The target was a methyltransferase domain-containing protein from Bacillota.

Target sequence: MSEHDLTKLAGTFDRVARYFDIVRPLFIGPYRRAAEYALDRLVTSNSSPSIMDIGTGTGTLAGAFAAQGAKVTGVDISRGMLEQARKKHGHRVHFIQAPAHAPGRFGDDSFDMVSAAFALHEMPTDYRARVLGEMKRLAGQKVLIIDYIPNPNPVITLVEHVEKSYYRQFLAEIDDQLKQLFNNYEKKKLNHFMGLYLCDTGVRR

Starting binder sequence: MPSKPFSRLDLLFIDRLAASFDDIDDDEADEEIADLADVVARMAEASGHTRDDWADAMLEMARRKGYSLEYFPRFRARLRR

Predicted structure:
Amino acid sequence: MSEHDLTKLAGTFDRVARYFDIVRPLFIGPYRRAAEYALDRLVTSNSSPSIMDIGTGTGTLAGAFAAQGAKVTGVDISRGMLEQARKKHGHRVHFIQAPAHAPGRFGDDSFDMVSAAFALHEMPTDYRARVLGEMKRLAGQKVLIIDYIPNPNPVITLVEHVEKSYYRQFLAEIDDQLKQLFNNYEKKKLNHFMGLYLCDTGVRR
Amino acid sequence: MPSKPFSRLDLLFIDRLAASFDDIDDDEADEEIADLADVVARMAEASGHTRDDWADAMLEMARRKGYSLEYFPRFRARLRR
């Protein structure tokens, strides 16, 4: 492959990344709606439900929960992401640096709900199963997953190929993984390329 | 009609953004249209095209693919602000 060919490929990847960053705000509206949908389905008598957001990144979904009155803990392994998250949301969201499979010393049912947005598709099958198990353990009522839905979208496929994600494995496996862990879950399309899974963990309190 | 031809990558994003017209929630349409218009304005700038170039391409894509056009007039009006 010539240097000219490598330069063209690098320029294409740079443009893809720039375009993806431009469309990112279209996730904010669906996050707001998903947070509202999930919070409305919690069985609680107080106005401050407790939420843990796994793979919180810069805190976009965590912020959406907090804006609706939830008490939110965001967890991510990336210090750089959390530095940005604290700048944007640190006055209303508590952020912890920890891996998704071990998000801290919390007991069973410590949170009303545990969420993950665009984190699970990045995980290989066995690790995703561990993370899902931990999310279920920590959640007293609901697990909320926001991620890609099956869609012949060549843009998403190209971006996820460059990022070396487990996007195709996630789409093929997620329904079976959820059926193994939860007695009941619902799926809801949020837009053309993303949806939510809202899983029942059972009410313990 | 566009000031320069669209790249293949541009056309892929035009398709995906035009497809989102099928997903607009009637109860939140004003907010979703505003968000889409802001994104399309930035896409046009990044690709070196006008906002009308992108709107025209999205309209043509929606007609060809059978995406909803219900919200397109409101989207175009918002994009031109």

All structures and binding effects described here came from computation rather than measurement.

## Round 1

The binder received alanine in place of Asp10, asparagine in place of Phe13 and arginine in place of Met43. All the old residues touched target Tyr19: Asp10 and Phe13 from helix 1, Met43 from helix 2. Phe13 also met target Val23 and Val155, and Met43 met target Ile22.

The changes were predicted to destabilize the complex greatly, and the starting design remained the parent for further changes. No reliable pose emerged. Losing a hydrogen bond and nonpolar cover around the same tyrosine was a plausible cause.

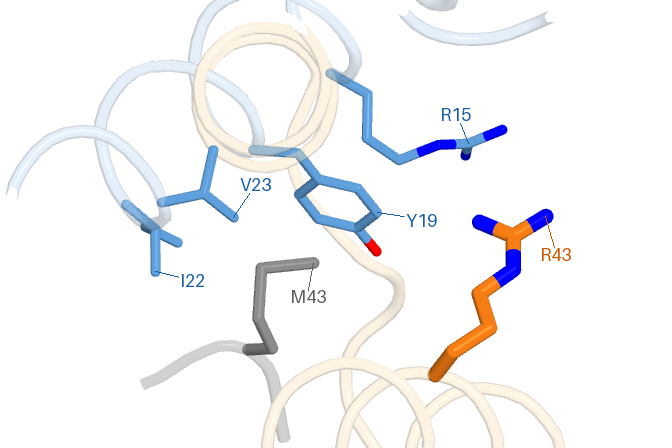
Arginine (orange) in place of Met43 (gray), overlaid on the parent's pose, with target Arg15, Tyr19, Ile22 and Val23 (blue). The close-ups each come from a single predicted structure, whose polar contacts are dashed; the text counts only contacts that most of the models share.

## Round 2

Glutamine went in place of Asp10, methionine in place of Leu12 and valine in place of Glu28. Asp10 had hydrogen-bonded to target Tyr19, Leu12 lay against target Val155, and Glu28, in the loop, formed a salt bridge with target Arg33.

The modelled interaction got weaker, so the parent stayed. The variant's placement was uncertain, but removing acidic groups from an arginine-rich site may have hurt.

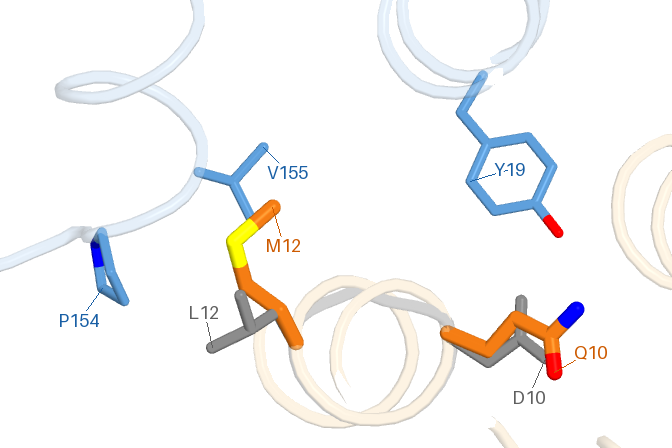
Methionine in place of Leu12 and glutamine in place of Asp10, overlaid on the parent's pose, with target Tyr19, Pro154 and Val155.

## Round 3

This round put asparagine in place of Asp25, in the loop, and arginine in place of Asp35, in helix 2. The aspartates had only grazed target Arg33 and Leu26, respectively.

The pair was predicted to strengthen binding greatly, and this design became the parent. Asn25 remained marginal, while Arg35 lay against target Pro25, Leu26 and Ile28. Arginine's long hydrocarbon stem probably suited this nonpolar patch better than a short carboxylate, though neither change was tested alone.

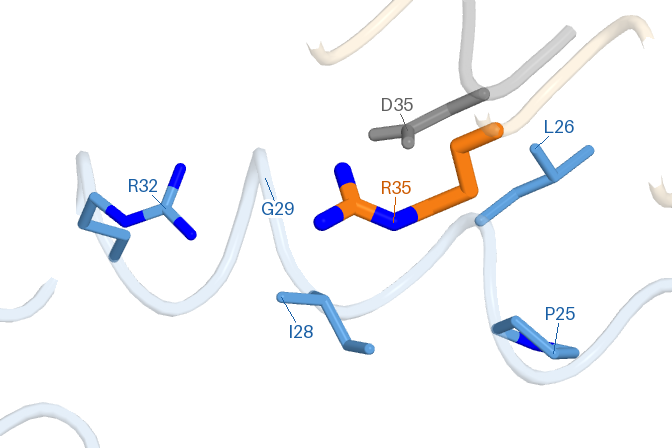
Arginine in place of Asp35, with target Pro25, Leu26, Ile28, Gly29 and Arg32.

## Round 4

Helix 1 took lysine in place of Phe13 and glycine in place of Ala19. The phenylalanine had bridged target Tyr19, Val23 and Val155, and the alanine rested on target His192.

A large destabilization of the complex was predicted, and both changes were dropped. Lys13 kept only the tyrosine contact, and Gly19 hardly reached the histidine. Binder Leu9 also lost target Val16 and Tyr19, and binder Asp10 lost its hydrogen bond. A charged chain probably filled the nonpolar site poorly, and glycine may have loosened the helix.

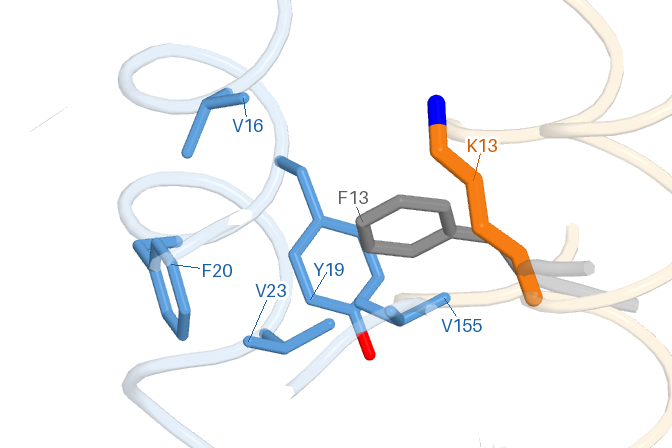
Lysine in place of Phe13, with target Val16, Tyr19, Phe20, Val23 and Val155.

## Round 5

The changes were glutamate in place of Leu9 and lysine in place of Glu31. Leu9, in helix 1, had nestled against target Arg15, Val16 and Tyr19, while Glu31, in helix 2, brushed target Arg32.

The modelled interaction got much weaker, and the parent was kept. With no dependable pose, the likely explanations were general ones: glutamate brought charge to a largely nonpolar contact, and lysine put positive charge near an arginine.

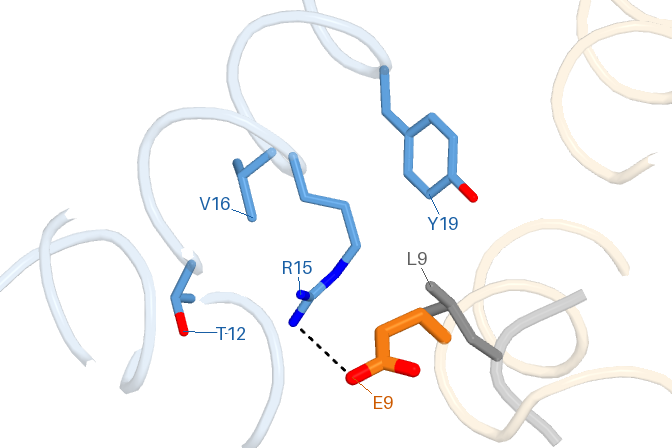
Glutamate in place of Leu9, with target Thr12, Arg15, Val16 and Tyr19.

## Round 6

The binder received glutamine in place of both Leu12 and Arg42. In the parent, Leu12 touched target Pro154 and Val155, and Arg42 touched target Ile22.

Predicted binding was essentially unchanged, and the parent stayed. Gln12 still met the valine and Gln42 the isoleucine, suggesting that neither contact depended on a particular side chain.

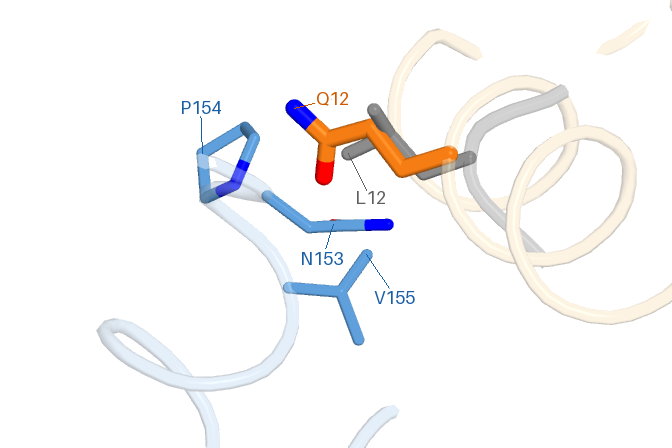
Glutamine in place of Leu12, with target Asn153, Pro154 and Val155.

## Round 7

Isoleucine went in place of Leu9, aspartate in place of Asn25 and alanine in place of Val39. Leu9 had contacted target Arg15, Val16 and Tyr19, and Asn25 grazed target Arg33. Val39, in helix 2, covered target Ile22, Val23 and Leu26.

The modelled interaction held about steady, and the changes were not adopted. Ile9 added target Thr12, and Asp25 settled against Arg33. Ala39 kept only Leu26, while binder Arg35 lost target Pro25 and Leu26. Gains may have offset losses. Restoring Asp25 without a net cost hinted that Arg35 had mattered more in round 3.

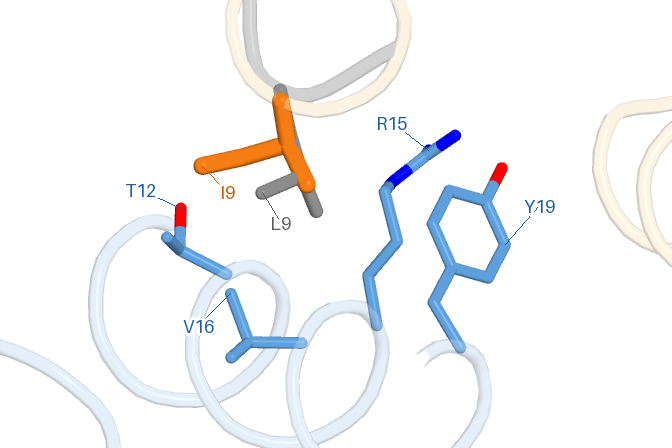
Isoleucine in place of Leu9, with target Thr12, Arg15, Val16 and Tyr19.

## Round 8

This variant had tyrosine in place of Asp10 and valine in place of Leu36. Besides its hydrogen bond to target Tyr19, the parent's Asp10 formed a salt bridge with target Arg15. Leu36, in helix 2, touched target Leu26.

These changes were predicted to weaken binding sharply and were discarded. No trustworthy pose resulted. Tyrosine could not supply the salt bridge, and valine is shorter and less helix-friendly than leucine, so either could have contributed.

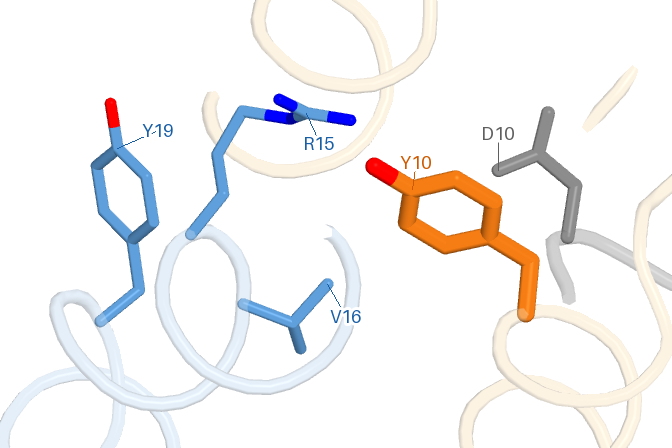
Tyrosine in place of Asp10, with target Arg15, Val16 and Tyr19.

## Round 9

The binder took glutamine in place of Leu9, isoleucine in place of Phe13 and histidine in place of Arg35. Leu9 and Phe13 had flanked target Tyr19, and Arg35 lay along target Pro25, Leu26 and Ile28.

The set was predicted to destabilize the complex severely, leaving the parent in place. The pose was unresolved. Packing may have suffered on both helices, through added polarity at position 9 and reduced reach at 13 and 35.

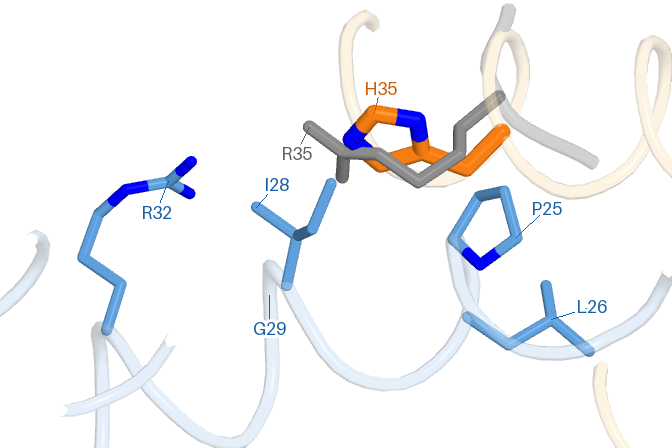
Histidine in place of Arg35, with target Pro25, Leu26, Ile28, Gly29 and Arg32.

## Round 10

Helix 1 received histidine in place of Phe13, asparagine in place of Asp15 and arginine in place of Ala19. Phe13 had sat among target Tyr19, Val23 and Val155, Asp15 skimmed target Asn153, and Ala19 touched target His192.

The modelled interaction got far weaker, and nothing was carried forward. The variant could not be placed reliably. Histidine's ring may have been too polar for the valines, and arginine may have crowded the histidine on the target.

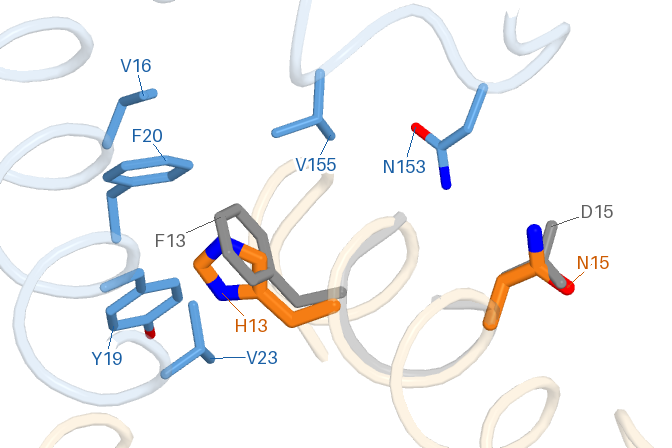
Histidine in place of Phe13 and asparagine in place of Asp15, overlaid on the parent's pose, with target Val16, Tyr19, Phe20, Val23, Asn153 and Val155.

## Round 11

Glutamate went in place of Asp10, which had paired with target Arg15 and Tyr19, and tryptophan in place of Arg35, which had covered target Pro25, Leu26 and Ile28.

Binding was predicted to weaken greatly, so the parent stayed. No credible pose was available to explain why. Glutamate preserved the charge but may have been too long, and tryptophan's rigid bulk may not have fitted where a flexible chain had.

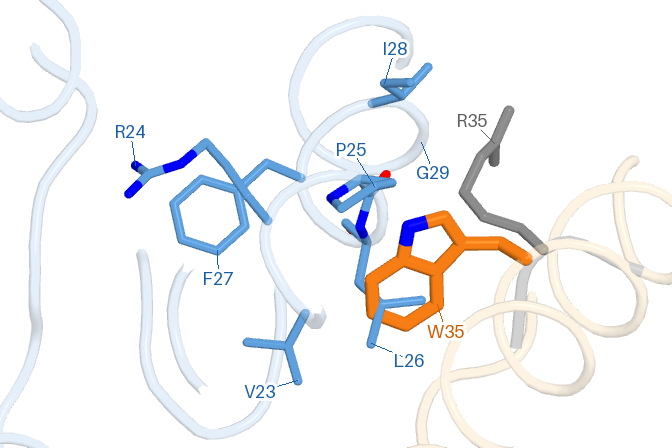
Tryptophan in place of Arg35, overlaid on the parent's pose, with the target stretch from Val23 to Gly29.

## Round 12

The changes were isoleucine in place of Leu9, tyrosine in place of Leu36 and asparagine in place of Val39. Leu9 had touched target Arg15, Val16 and Tyr19. Leu36 and Val39 shared target Leu26, with Val39 also reaching target Ile22 and Val23.

Together they were predicted to destabilize the complex greatly, and were dropped. The pose was uncertain. Since Ile9 had been tolerated in round 7, suspicion fell on the bulky tyrosine and polar asparagine facing a nonpolar surface.

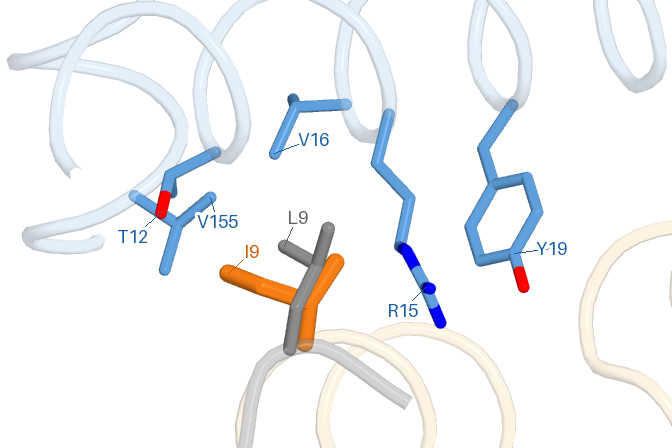
Isoleucine in place of Leu9, with target Thr12, Arg15, Val16, Tyr19 and Val155.

## Round 13

This round put threonine in place of Asp10, leucine in place of Phe13 and glycine in place of Glu28. Asp10 had engaged target Arg15 and Tyr19, Phe13 met target Tyr19, Val23 and Val155, and Glu28 formed salt bridges with target Arg32 and Arg33.

The modelled interaction got much weaker, and the parent remained. No convincing pose emerged. Lost charge pairing and the missing aromatic ring were both plausible causes.

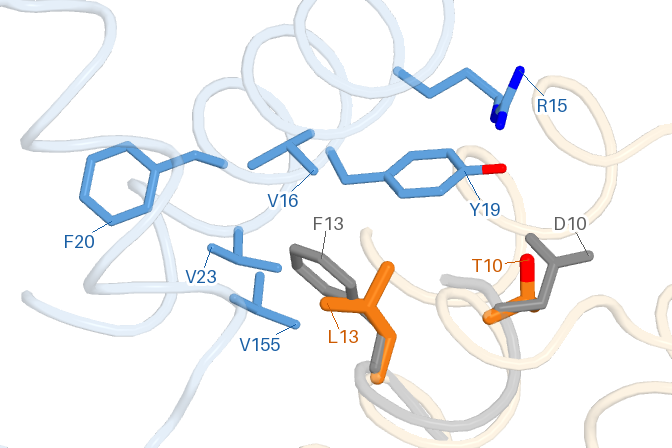
Leucine in place of Phe13 and threonine in place of Asp10, with target Arg15, Val16, Tyr19, Phe20, Val23 and Val155.

## Round 14

Helix 1 took glutamine in place of Leu9, isoleucine in place of Phe13 and glycine in place of Asp23. Leu9 and Phe13 had lain around target Tyr19. Asp23 touched target Asn191 and hydrogen-bonded to target His192, including its backbone.

The changes were predicted to weaken binding markedly and were rejected. Again the placement was unreliable. The recurrence of Gln9 and Ile13 from round 9 pointed toward that pair, although losing Asp23's hydrogen bonds could also have hurt.

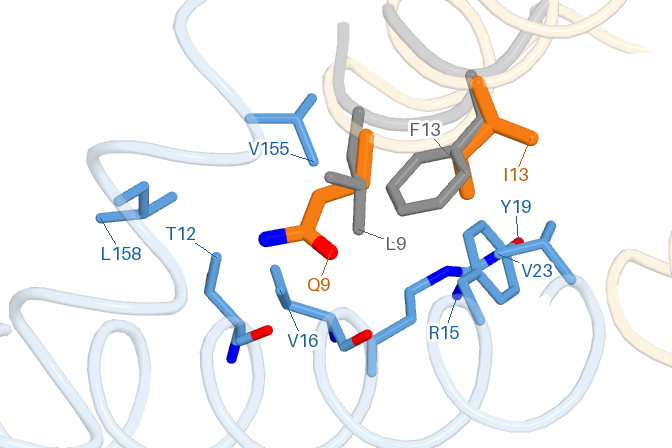
Glutamine in place of Leu9 and isoleucine in place of Phe13, overlaid on the parent's pose, with target Thr12, Arg15, Val16, Tyr19, Val23, Val155 and Leu158.

## Round 15

The binder received alanine in place of Leu12, phenylalanine in place of Arg16 and leucine in place of Met43. Leu12 had touched target Pro154 and Val155, Arg16 in helix 1 met target Phe193, and Met43 covered target Tyr19 and Ile22.

The set was predicted to stabilize the complex greatly, and this design became the parent. Phe16 lay among target Asn153, Val155, Ile156, His192 and Phe193, with a backbone hydrogen bond to His192. Ala12's backbone hydrogen-bonded to Asn153, and Leu43 kept methionine's partners. An aromatic ring filling a largely nonpolar hollow seemed the likeliest reason, but no variant isolated it.

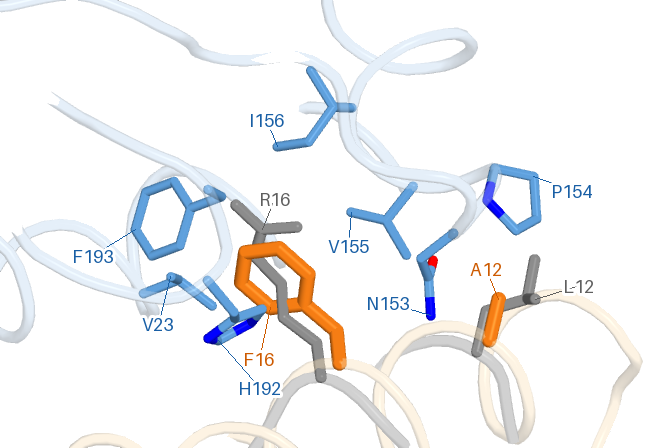
Phenylalanine in place of Arg16 and alanine in place of Leu12, with target Val23, Asn153, Pro154, Val155, Ile156, His192 and Phe193.

## Round 16

Isoleucine went in place of Leu9, which now touched target Arg15 and Val16, and methionine in place of Ala12, whose backbone bonded to target Asn153.

The predicted stability of the complex hardly moved, and the parent stayed. Ile9 added target Thr12 and Tyr19. Met12 kept the backbone bond and reached target Pro154, Val155 and Leu158. The extra contacts did not explain this flat result.

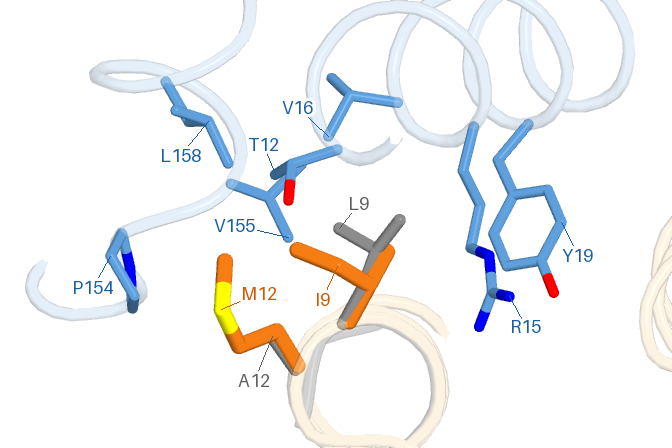
Isoleucine in place of Leu9 and methionine in place of Ala12, with target Thr12, Arg15, Val16, Tyr19, Pro154, Val155 and Leu158.

## Round 17

This variant carried isoleucine in place of Leu9 and tryptophan in place of Glu32. Leu9 had rested on target Arg15 and Val16, while Glu32, in helix 2, formed a salt bridge with target Arg33.

The modelled interaction got weaker, and neither change was kept. Ile9 again added target Thr12 and Tyr19, and binder Ser7 gained a hydrogen bond to target Arg15. Trp32 traded the salt bridge for contact with target Leu26. Binder Glu28 lost its bridge to target Arg32, binder Asp23 a hydrogen bond to target His192, and binder Arg35 its contact with target Ile28. Given Ile9's earlier tolerance, tryptophan disturbing this polar network was the likelier cause.

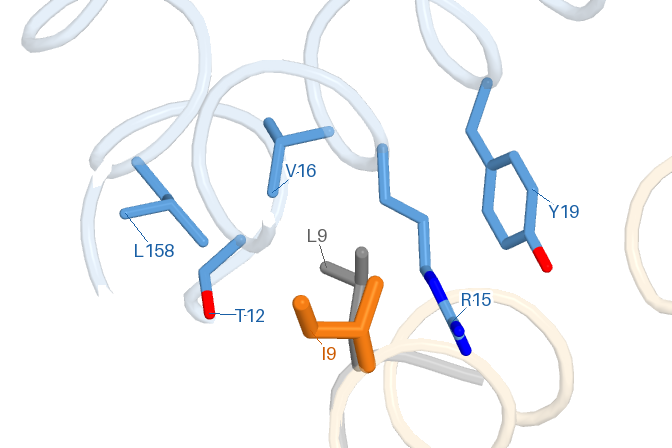
Isoleucine in place of Leu9, with target Thr12, Arg15, Val16, Tyr19 and Leu158.

## Round 18

The changes were leucine in place of Ala12 and alanine in place of Val39. Ala12's backbone had bonded to target Asn153, and Val39 covered target Ile22, Val23, Pro25 and Leu26.

Binding was predicted to stay about the same, so the parent was retained. Leu12 kept the backbone bond and added target Pro154, while Ala39 only skimmed Ile22 and Leu26. Binder Phe16, Arg35 and Leu36 each lost some packing, but binder Ser7 and Asp10 gained polar links to target Arg15, perhaps compensating.

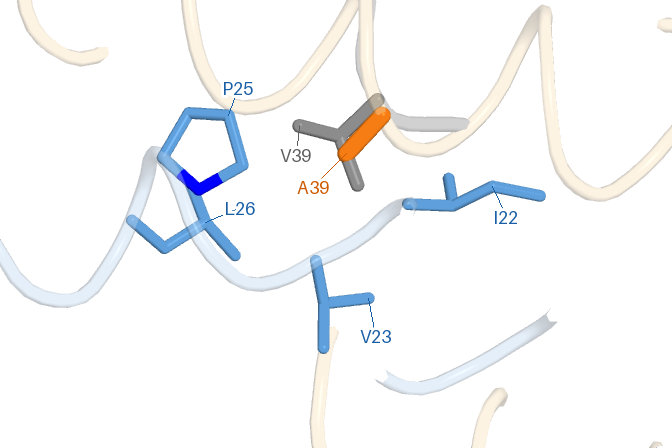
Alanine in place of Val39, with target Ile22, Val23, Pro25 and Leu26.

## What the predictions favored

The best design came from round 15, with Ala12, Phe16, Asn25, Arg35 and Leu43. Its interface was modelled with confidence, and it was predicted to bind far more strongly than the start.

Final binder sequence: MPSKPFSRLDLAFIDFLAASFDDINDDEADEEIARLADVVARLAEASGHTRDDWADAMLEMARRKGYSLEYFPRFRARLRR

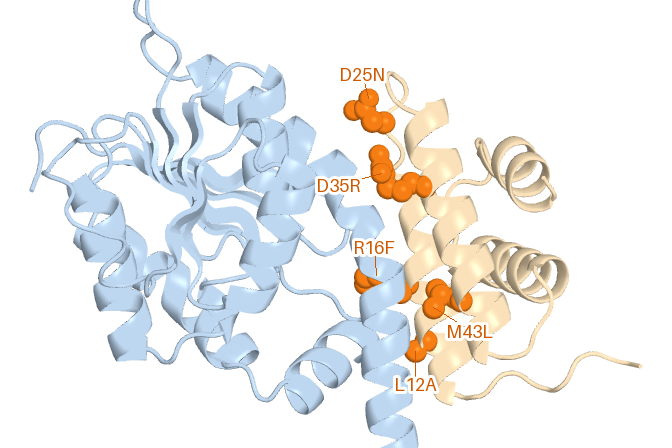
The final complex, with the target pale blue, the binder pale orange and the side chains that differ from the start as orange spheres.

The predictions favored a nonpolar center on binder helix 1: leucine or isoleucine at 9 near target Val16, Phe13 against target Tyr19, Val23 and Val155, and Phe16 beside target Ile156 and Phe193. On helix 2, they favored a long, flexible Arg35 over target Pro25 to Ile28, with Leu36, a small nonpolar residue at 39 and Leu43 covering the surface from target Tyr19 to Leu26.

Around this center, they favored acidic binder residues: Asp10 at target Tyr19 and Arg15, Asp23 at target His192, and Glu28, Glu31 and Glu32 facing target Arg32 and Arg33. Binder positions 12, 25 and 42 appeared more permissive.

Because changes always came in groups, these assignments remained inferences. The predictions argued against replacing binder Asp10, Phe13 or Ala19, putting polar residues at 9, 39 or 43, introducing rings at 32, 35 or 36, and removing the acids that faced the target's arginines.